A binder for this site had to hold a surface where greasy side chains lay among charged ones, burying the former without stranding the latter away from water. The target was a Halobacteriales protein of the polyketide cyclase / dehydrase and lipid transport family, and the binder was a nanobody, numbered here sequentially along its chain. All structures and binding effects were computed, not measured in a laboratory.

Target sequence: MRTVEVSRFVAAPPAAVGNAVTAESLVAFEGTFSVRDVEEREGEWLVAASARGLDASFRVTETDAGWRVEQAGGAGPFETLTTEVSWRAENEGARVTATSTVSLGLPIAAVTDRIAAWKRRGELERFLDALADAV

Starting nanobody: QVQLQESGGGLVQAGGSLRLSCAASGSTRRPDFFGWYRQAPGKEREFVAAIRGRGDTLYADSVKGRFTISRDNAKNTVYLQMNSLKPEDTAVYYCAVSGPFSYYPDYWGQGTQVTVSS

Here is the predicted structure of the unmutated complex.
């Protein structure tokens, strides 16, 4: 199990960041999955997504500082995947931080989790870049 | 499916250099990363180095600074330049590839023997 953190300055006020971060964009902006459906239930969203014959589901909830995304059930490539996205005012814009904890639960877990963390950092960077472009 | 063919292994004296090649063929649409792993006799297979399509690299601590992974997209070939070789680097070296939705290698080559004599 490994934790990765990426942050980026976004030249937009925190309110604009908040409007651009949605259950859909939290999944879609990473660039791995296409969102097929978003279902809202009391305080949480279930996001159904797919990529080249792989289906995945994500549970999205609001937190005090932003949002949390978790891989739902056994639908997805990870044994565990939890991502938190938060932001705060910085200068004339916002500092957006994404933190993800990942585990594949495969044999030789220390090696496979290191590779997963390495790939996950790239996914979070793509998310932050897409967010910056959307605001 | 992807077929991987390693080459470039052999016998070398400690302090020497070797360059391994891994040619990929087959109908995979786009691999996400290529990797090198190695397995010494009586030991588990261990990670050596990986490279993604954008050129990002990852190295095991035991080889960082001595080994360099690189990729020739036109030839669909991945290389491992191994410098300052040590007897501890003796192993069968395997090329591996993973698709975009897998964080574990999907396909493995047959391996090439590297032997470093003191």
């Amino acid at each position: 199990m490994r934790t990765v953190e990426v942050s980026r300055f976004v030249a937009a006020p925190p309110a604009a960041v908040g409007n651009a971060v949605t259950a859909e964009s939290l999944v879609a902006f990473e660039g791995t999955f296409s969102v097929r459906d978003v279902e809202e239930r009391e305080g949480e969203w279930l996001v159904a997504a797919s990529a080249r014959g792989l289906d995945a589901s994500f549970r999205v909830t609001e937190t005090d500082a932003g949002w949390r995304v978790e891989q739902a059930g056994g639908a997805g490539p990870f044994e565990t995947l939890t991502t938190e996205v938060s932001w705060r005012a910085e200068n004339e814009g916002a500092r957006v931080t994404a933190t993800s904890t990942v585990s594949l639960g495969l044999p030789i877990a220390a090696v496979t989790d290191r590779i997963a963390a390495w790939k996950r950092r790239g996914e979070l960077e793509r998310f932050l870049d897409a967010l910056a472009d959307a605001v | 499916q992807v077929q991987l063919q390693e080459s470039g292994g052999g016998l070398v004296q400690a302090g020497g250099s070797l360059r391994l090649s891994c040619a990929a063929s087959g109908s995979t649409r786009r691999p996400d990363f290529f990797g090198w792993y190695r397995q010494a006799p009586g030991k588990e297979r261990e990670f050596v180095a990986a490279i993604r399509g954008r050129g990002d690299t990852l190295y095991a601590d035991s080889v960082k600074g001595r080994f360099t992974i690189s990729r020739d997209n036109a030839k669909n070939t991945v290389y491992l330049q191994m410098n300052s070789l040590k007897p501890e680097d003796t192993a069968v070296y395997y090329c591996a590839v993973s698709g975009p939705f897998s964080y574990y290698p999907d396909y493995w080559g047959q391996g090439t023997q590297v032997t470093v004599s003191s």

In the starting model, binder Phe33, Phe47, Ala50 and Leu58 gathered around Ile115 and Trp118 of a target helix, while CDR3 reached the neighboring loops. Each trial changed the parent sequence, meaning the best binder up to that point.

The first trial, D56S+P100R, replaced a CDR2 aspartate that grazed target Trp118 and a CDR3 proline that grazed target Lys119. It improved predicted binding and was kept. Ser56 lay against Trp118 and hydrogen-bonded to it, and the Arg100 backbone bonded to Lys119. Either new bond could have helped, outweighing the loss of one between binder Tyr103 and target Glu123.

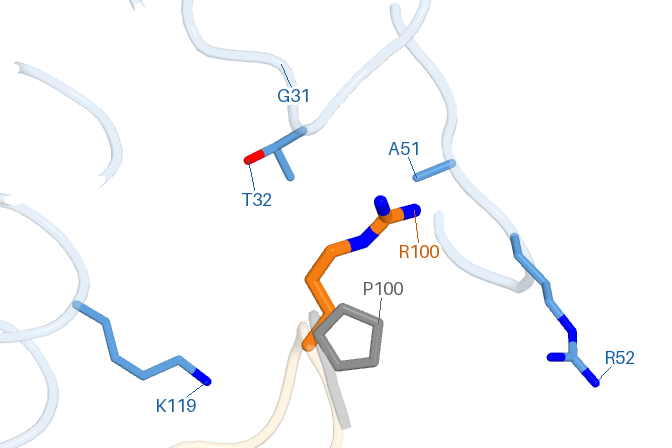
P100R near target Gly31, Thr32 and Lys119, with the old side chain gray, the new one orange and target residues blue. These views use one predicted model apiece and draw its polar contacts as dashes; the discussion ignores those that don't recur across predictions.

S98T added a methyl group to a CDR3 serine that brushed target Lys119. The computed result was tighter binding, and the change was retained. Thr98 made no steady target contact, so its branched side chain may have acted by shaping the loop.

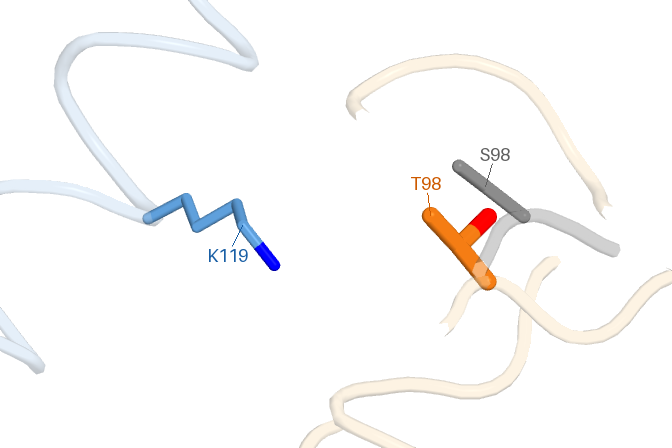
S98T beside target Lys119.

R29E+A50R reversed a CDR1 charge near target Arg52 and enlarged the CDR2 alanine resting on target Trp118. Against the parent sequence, the variant lost heavily on predicted affinity. No reliable pose emerged. Arginine may not have fitted the alanine's space, though the glutamate could also have contributed.

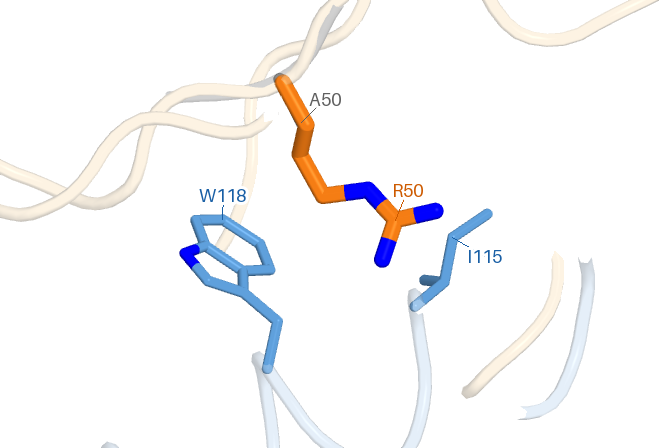
A50R laid onto the earlier pose, with target Ile115 and Trp118.

R52L+L58N+Y103P altered two CDR2 residues touching target Trp118, and the CDR3 tyrosine lying against target Pro77, Phe78, Ala116 and Lys119. This presumably made the binder far inferior to the parent sequence. The model found no convincing arrangement, perhaps because nonpolar contact was surrendered in two places at once.

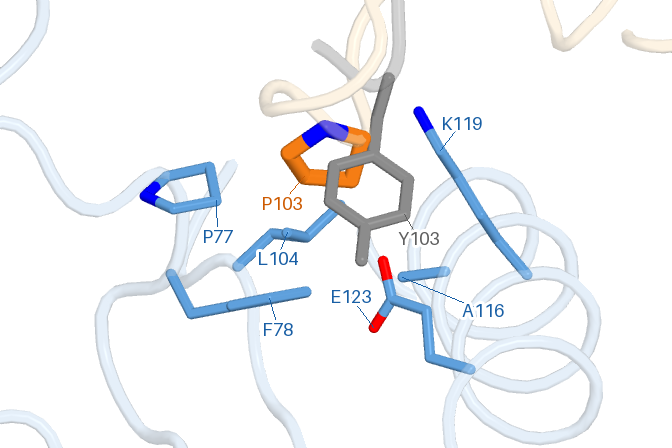
Y103P with target Pro77, Phe78, Ala116 and Lys119.

A50K+R54D+L58K replaced the binder's alanine on target Trp118, its arginine paired with target Asp129, and its leucine spanning target Arg114, Ile115 and Trp118. Predicted binding weakened sharply, and the pose became uncertain. Lysines on a nonpolar patch and an acid facing another acid were both plausible liabilities.

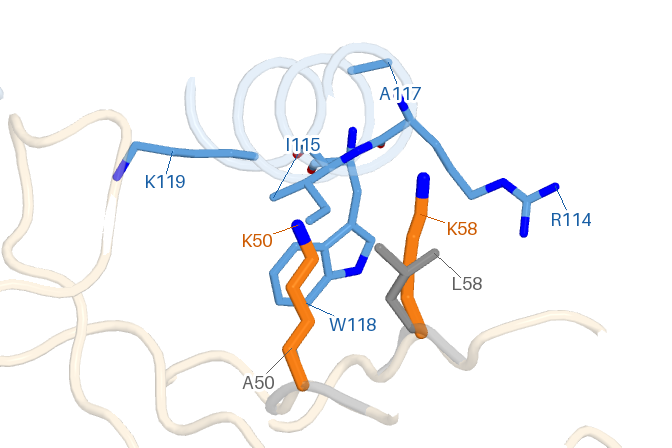
L58K and A50K laid onto the earlier pose, with target Arg114, Ile115 and Trp118.

A50N+I51V+T57R changed three CDR2 neighbors of target Trp118: Ala50 leaned on it, Ile51 skimmed it and Thr57 bonded to it through the backbone. Weaker binding was computed. Asn50 kept its contact, but Arg57 lacked the hydrogen bond, and binder Arg54 lost its salt bridge to target Asp129. Those losses may explain the decline.

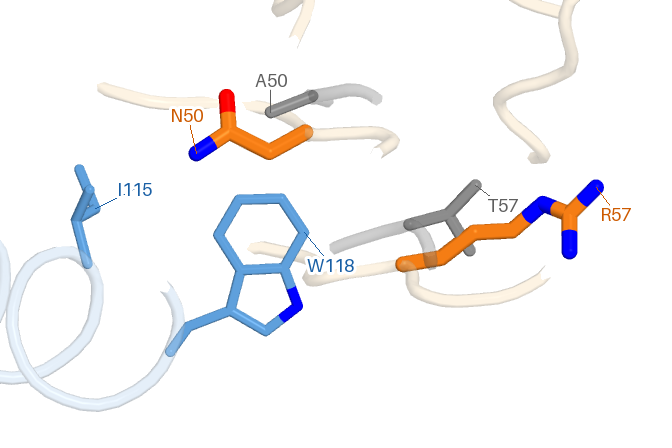
A50N and T57R beside target Ile115 and Trp118.

R100Y+F101D+Y103Q recast CDR3, where Arg100 touched target Gly31, Lys119 and Arg126, Phe101 met target Thr32, Ala51, Arg52 and Leu54, and Tyr103 covered target Pro77 and Phe78. The variant roughly tied on predicted affinity and was set aside. Asp101 formed a salt bridge with target Arg52, Tyr100 lay along Arg126, and Gln103 still reached Pro77 and Phe78. Better charge matching may have offset lost nonpolar contact.

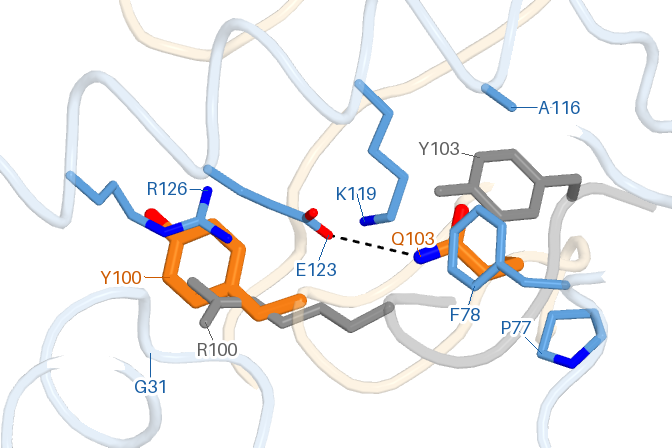
Y103Q and R100Y with target Gly31, Pro77, Phe78, Lys119 and Arg126.

R52Q+F101W neutralized a binder arginine lying on target Trp118 near Arg126, and enlarged the ring beside target Ala51 and Arg52. The pair presumably made the binder superior, and this became the parent sequence. Gln52 kept the Trp118 contact without the like-charge encounter, and Trp101 rested on Ala51 and Arg52. Relief of repulsion was a plausible cause, but neither change was tested alone.

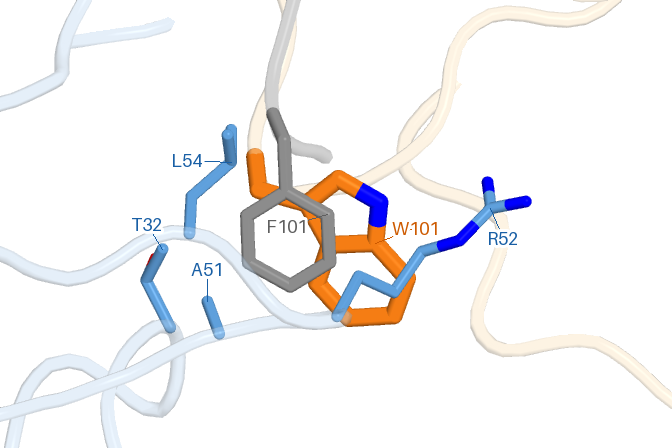
F101W with target Thr32, Ala51, Arg52 and Leu54.

I51M exchanged a CDR2 residue that only skimmed target Trp118. It had essentially no effect on predicted binding and was not kept. Methionine stayed equally peripheral, suggesting that this side chain contributed little directly.

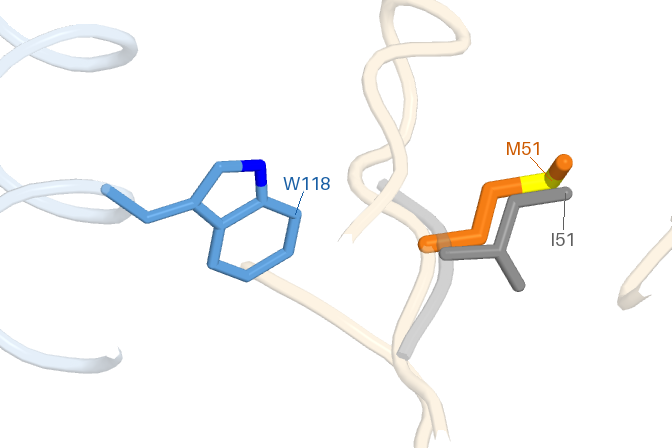
I51M near target Trp118.

F33W+I51T enlarged the CDR1 ring touching target Ile115 and Trp118 and made the peripheral isoleucine polar. Much weaker binding was computed. Trp33 reached target Lys119 as well, while binder Arg100 left target Arg126. The indole may have crowded the interface, or Thr51 may have unsettled the nanobody itself.

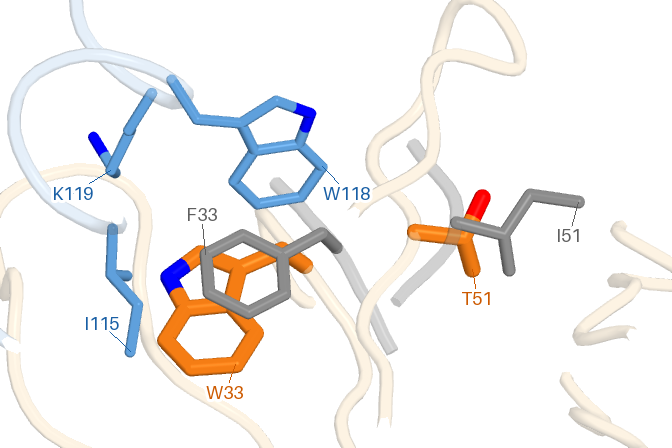
F33W and I51T with target Ile115, Trp118 and Lys119.

S56A+S102K replaced two binder serines, one hydrogen-bonded to target Trp118 and the other, through its backbone, to target Lys119. The variant about tied with the parent sequence on predicted affinity and was dropped. Lys102 preserved the backbone bond. Ala56 lost its bond, but a new one from binder Gln52 to the Trp118 backbone may have compensated.

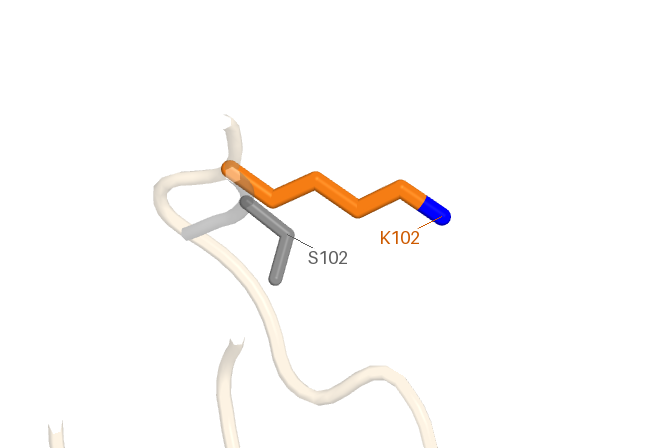
S102K, with no target residue close enough to be drawn.

Y104V shrank a CDR3 residue that brushed target Leu106 and Ile108. This presumably left the binder on par with the parent sequence, which stayed in place. Valine made no lasting contact, implying that the ring's glancing touch had been worth little.

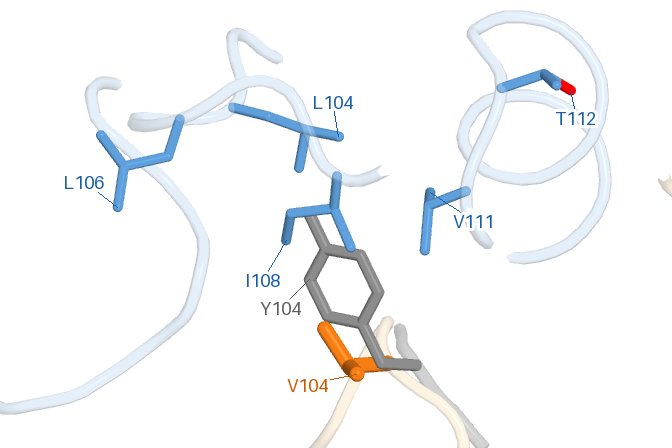
Y104V near target Leu106 and Ile108.

G99L added a side chain to a CDR3 glycine whose backbone bonded to target Lys119. It improved predicted binding and was adopted. Leu99 made the same bond and no new contact, so the contacts did not explain the gain. Replacing flexible glycine may have steadied the loop.

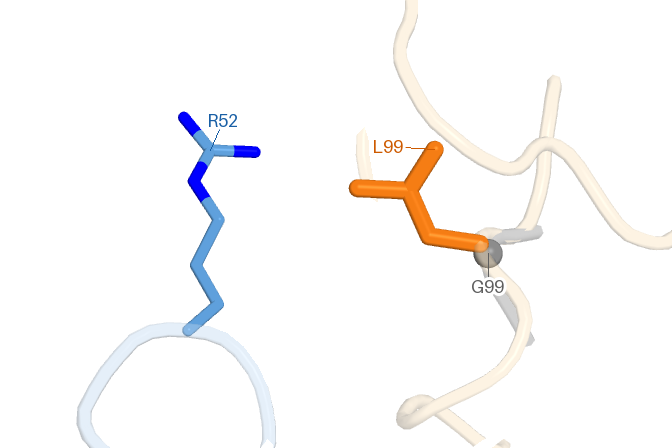
G99L with target Arg52.

R30K+L99I altered a CDR1 arginine bonded to the backbone of target Gly31, and the leucine bonded to target Lys119. Computed binding was about unaltered, and the parent sequence stood. Lys30 merely grazed target Gly31 and Thr32, while Ile99 kept the backbone bond. The arginine's bond appeared dispensable, as did leucine's exact shape.

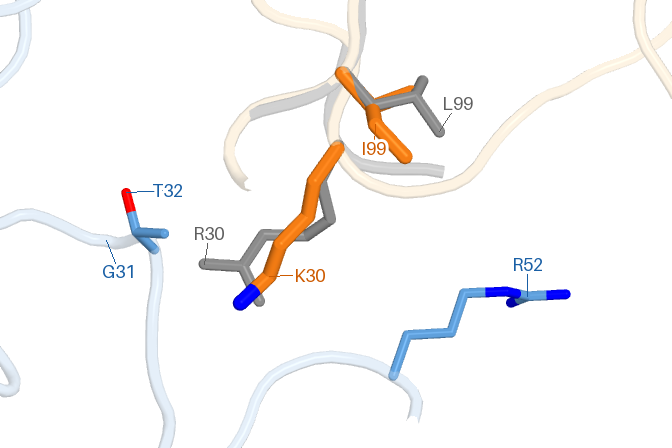
R30K and L99I with target Gly31, Thr32 and Arg52.

A50L+S102I placed larger nonpolar groups at the alanine on target Trp118 and the serine bonded to target Lys119. The variant lost badly on predicted affinity. Leu50 added contact with target Ile115, but Ile102 met target Leu54 in place of the Lys119 bond, and binder Asp32 lost its salt bridge to target Arg126. The added bulk probably displaced useful polar pairings.

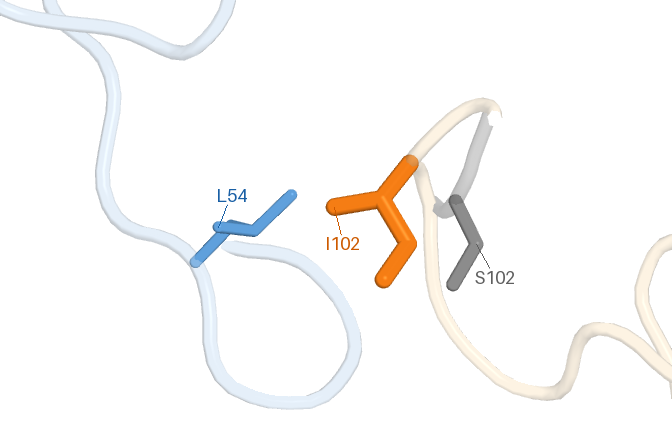
S102I beside target Leu54.

Y103H put a smaller, more polar ring against target Pro77, Phe78, Ala116 and Lys119. It presumably made the binder far inferior to the parent sequence. His103 kept Pro77 and Phe78 but traded the helix contacts for target Leu104, and binder Asp32 lost its salt bridge to Lys119. In this setting, tyrosine may have helped seat CDR3 against the helix.

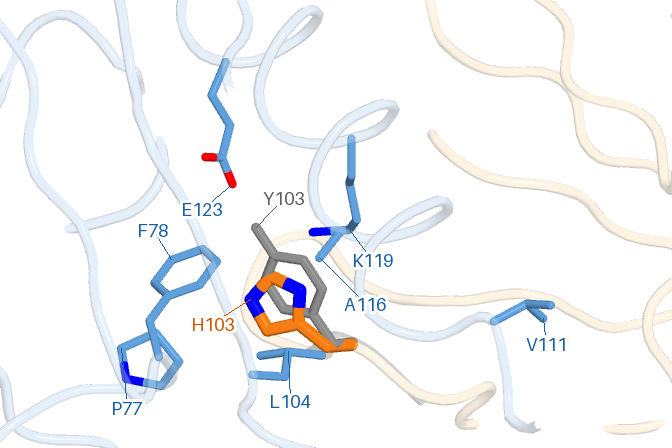
Y103H with target Pro77, Phe78, Leu104, Ala116 and Lys119.

S102Y introduced a ring at the serine whose backbone held target Lys119. Predicted binding weakened greatly. The backbone bonds to Lys119 from binder positions 99 and 102 both disappeared. Since flexible lysine had been tolerated here, rigid bulk near the backbone seemed the likelier problem than size alone.

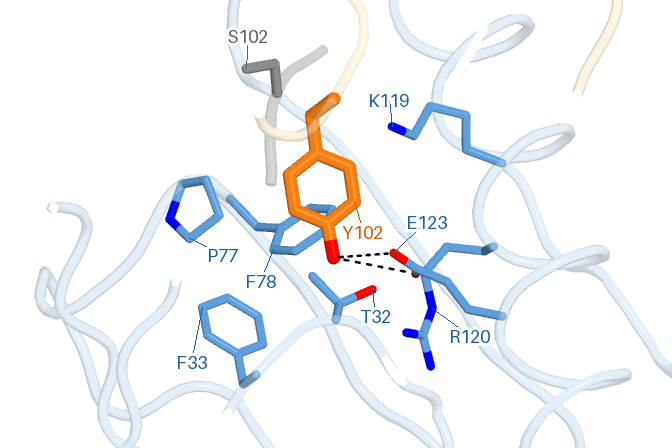
S102Y with target Thr32, Phe78, Lys119 and Glu123.

R29S+F33H+Y103H changed a CDR1 arginine with no steady contact, the phenylalanine on target Ile115 and Trp118, and the tyrosine over target Pro77 and Phe78. Tighter binding was computed, and the variant was kept. Ser29 grazed target Arg52, His33 retained Trp118, and His103 hydrogen-bonded to the Pro77 backbone and touched target Leu104. Because Y103H alone had fared poorly, the CDR1 changes may have let the histidine settle differently.

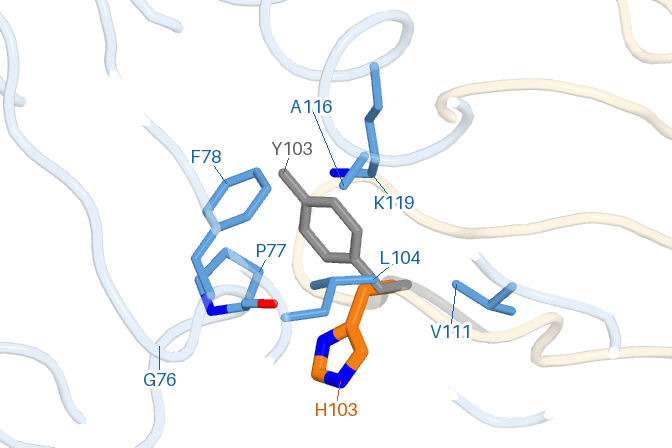
Y103H with target Pro77, Phe78, Leu104 and Lys119.

That variant was the best overall, with a confidently modelled interface and far better predicted binding than the start. It carried R29S+F33H+R52Q+D56S+S98T+G99L+P100R+F101W+Y103H.

Final nanobody: QVQLQESGGGLVQAGGSLRLSCAASGSTSRPDHFGWYRQAPGKEREFVAAIQGRGSTLYADSVKGRFTISRDNAKNTVYLQMNSLKPEDTAVYYCAVTLRWSHYPDYWGQGTQVTVSS

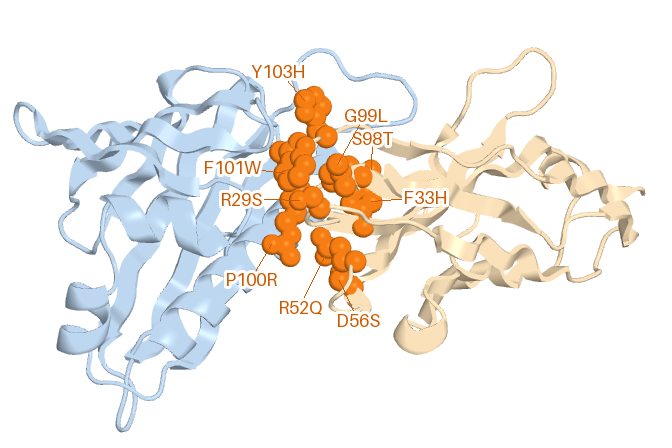
The final complex, with the target pale blue, the binder pale orange and side chains differing from the start as orange spheres.

The predictions favored a close fit around target Trp118 and Ile115: small Ala50, nonpolar Phe47 and Leu58, and neutral polar Gln52 and Ser56 on the binder. At the edges, binder Asp61 paired with target Arg114, Asp32 with target Arg126, and Arg54 with target Glu125 and Asp129. In CDR3, they favored Thr98, leucine or isoleucine at 99, Trp101 against target Ala51, Arg52 and Leu54, and a residue at 102 that preserved the backbone bond to target Lys119. Position 103 suited tyrosine near target Pro77, or histidine when accompanied by Ser29 and His33.

The predictions disfavored tyrosine at 102 and every variant that enlarged Ala50, replaced Leu58, or carried Trp33 or Ile102, although these last changes always came with others. Extra contact alone was a poor guide, and the favored side chains generally left the surrounding polar pairings room to form.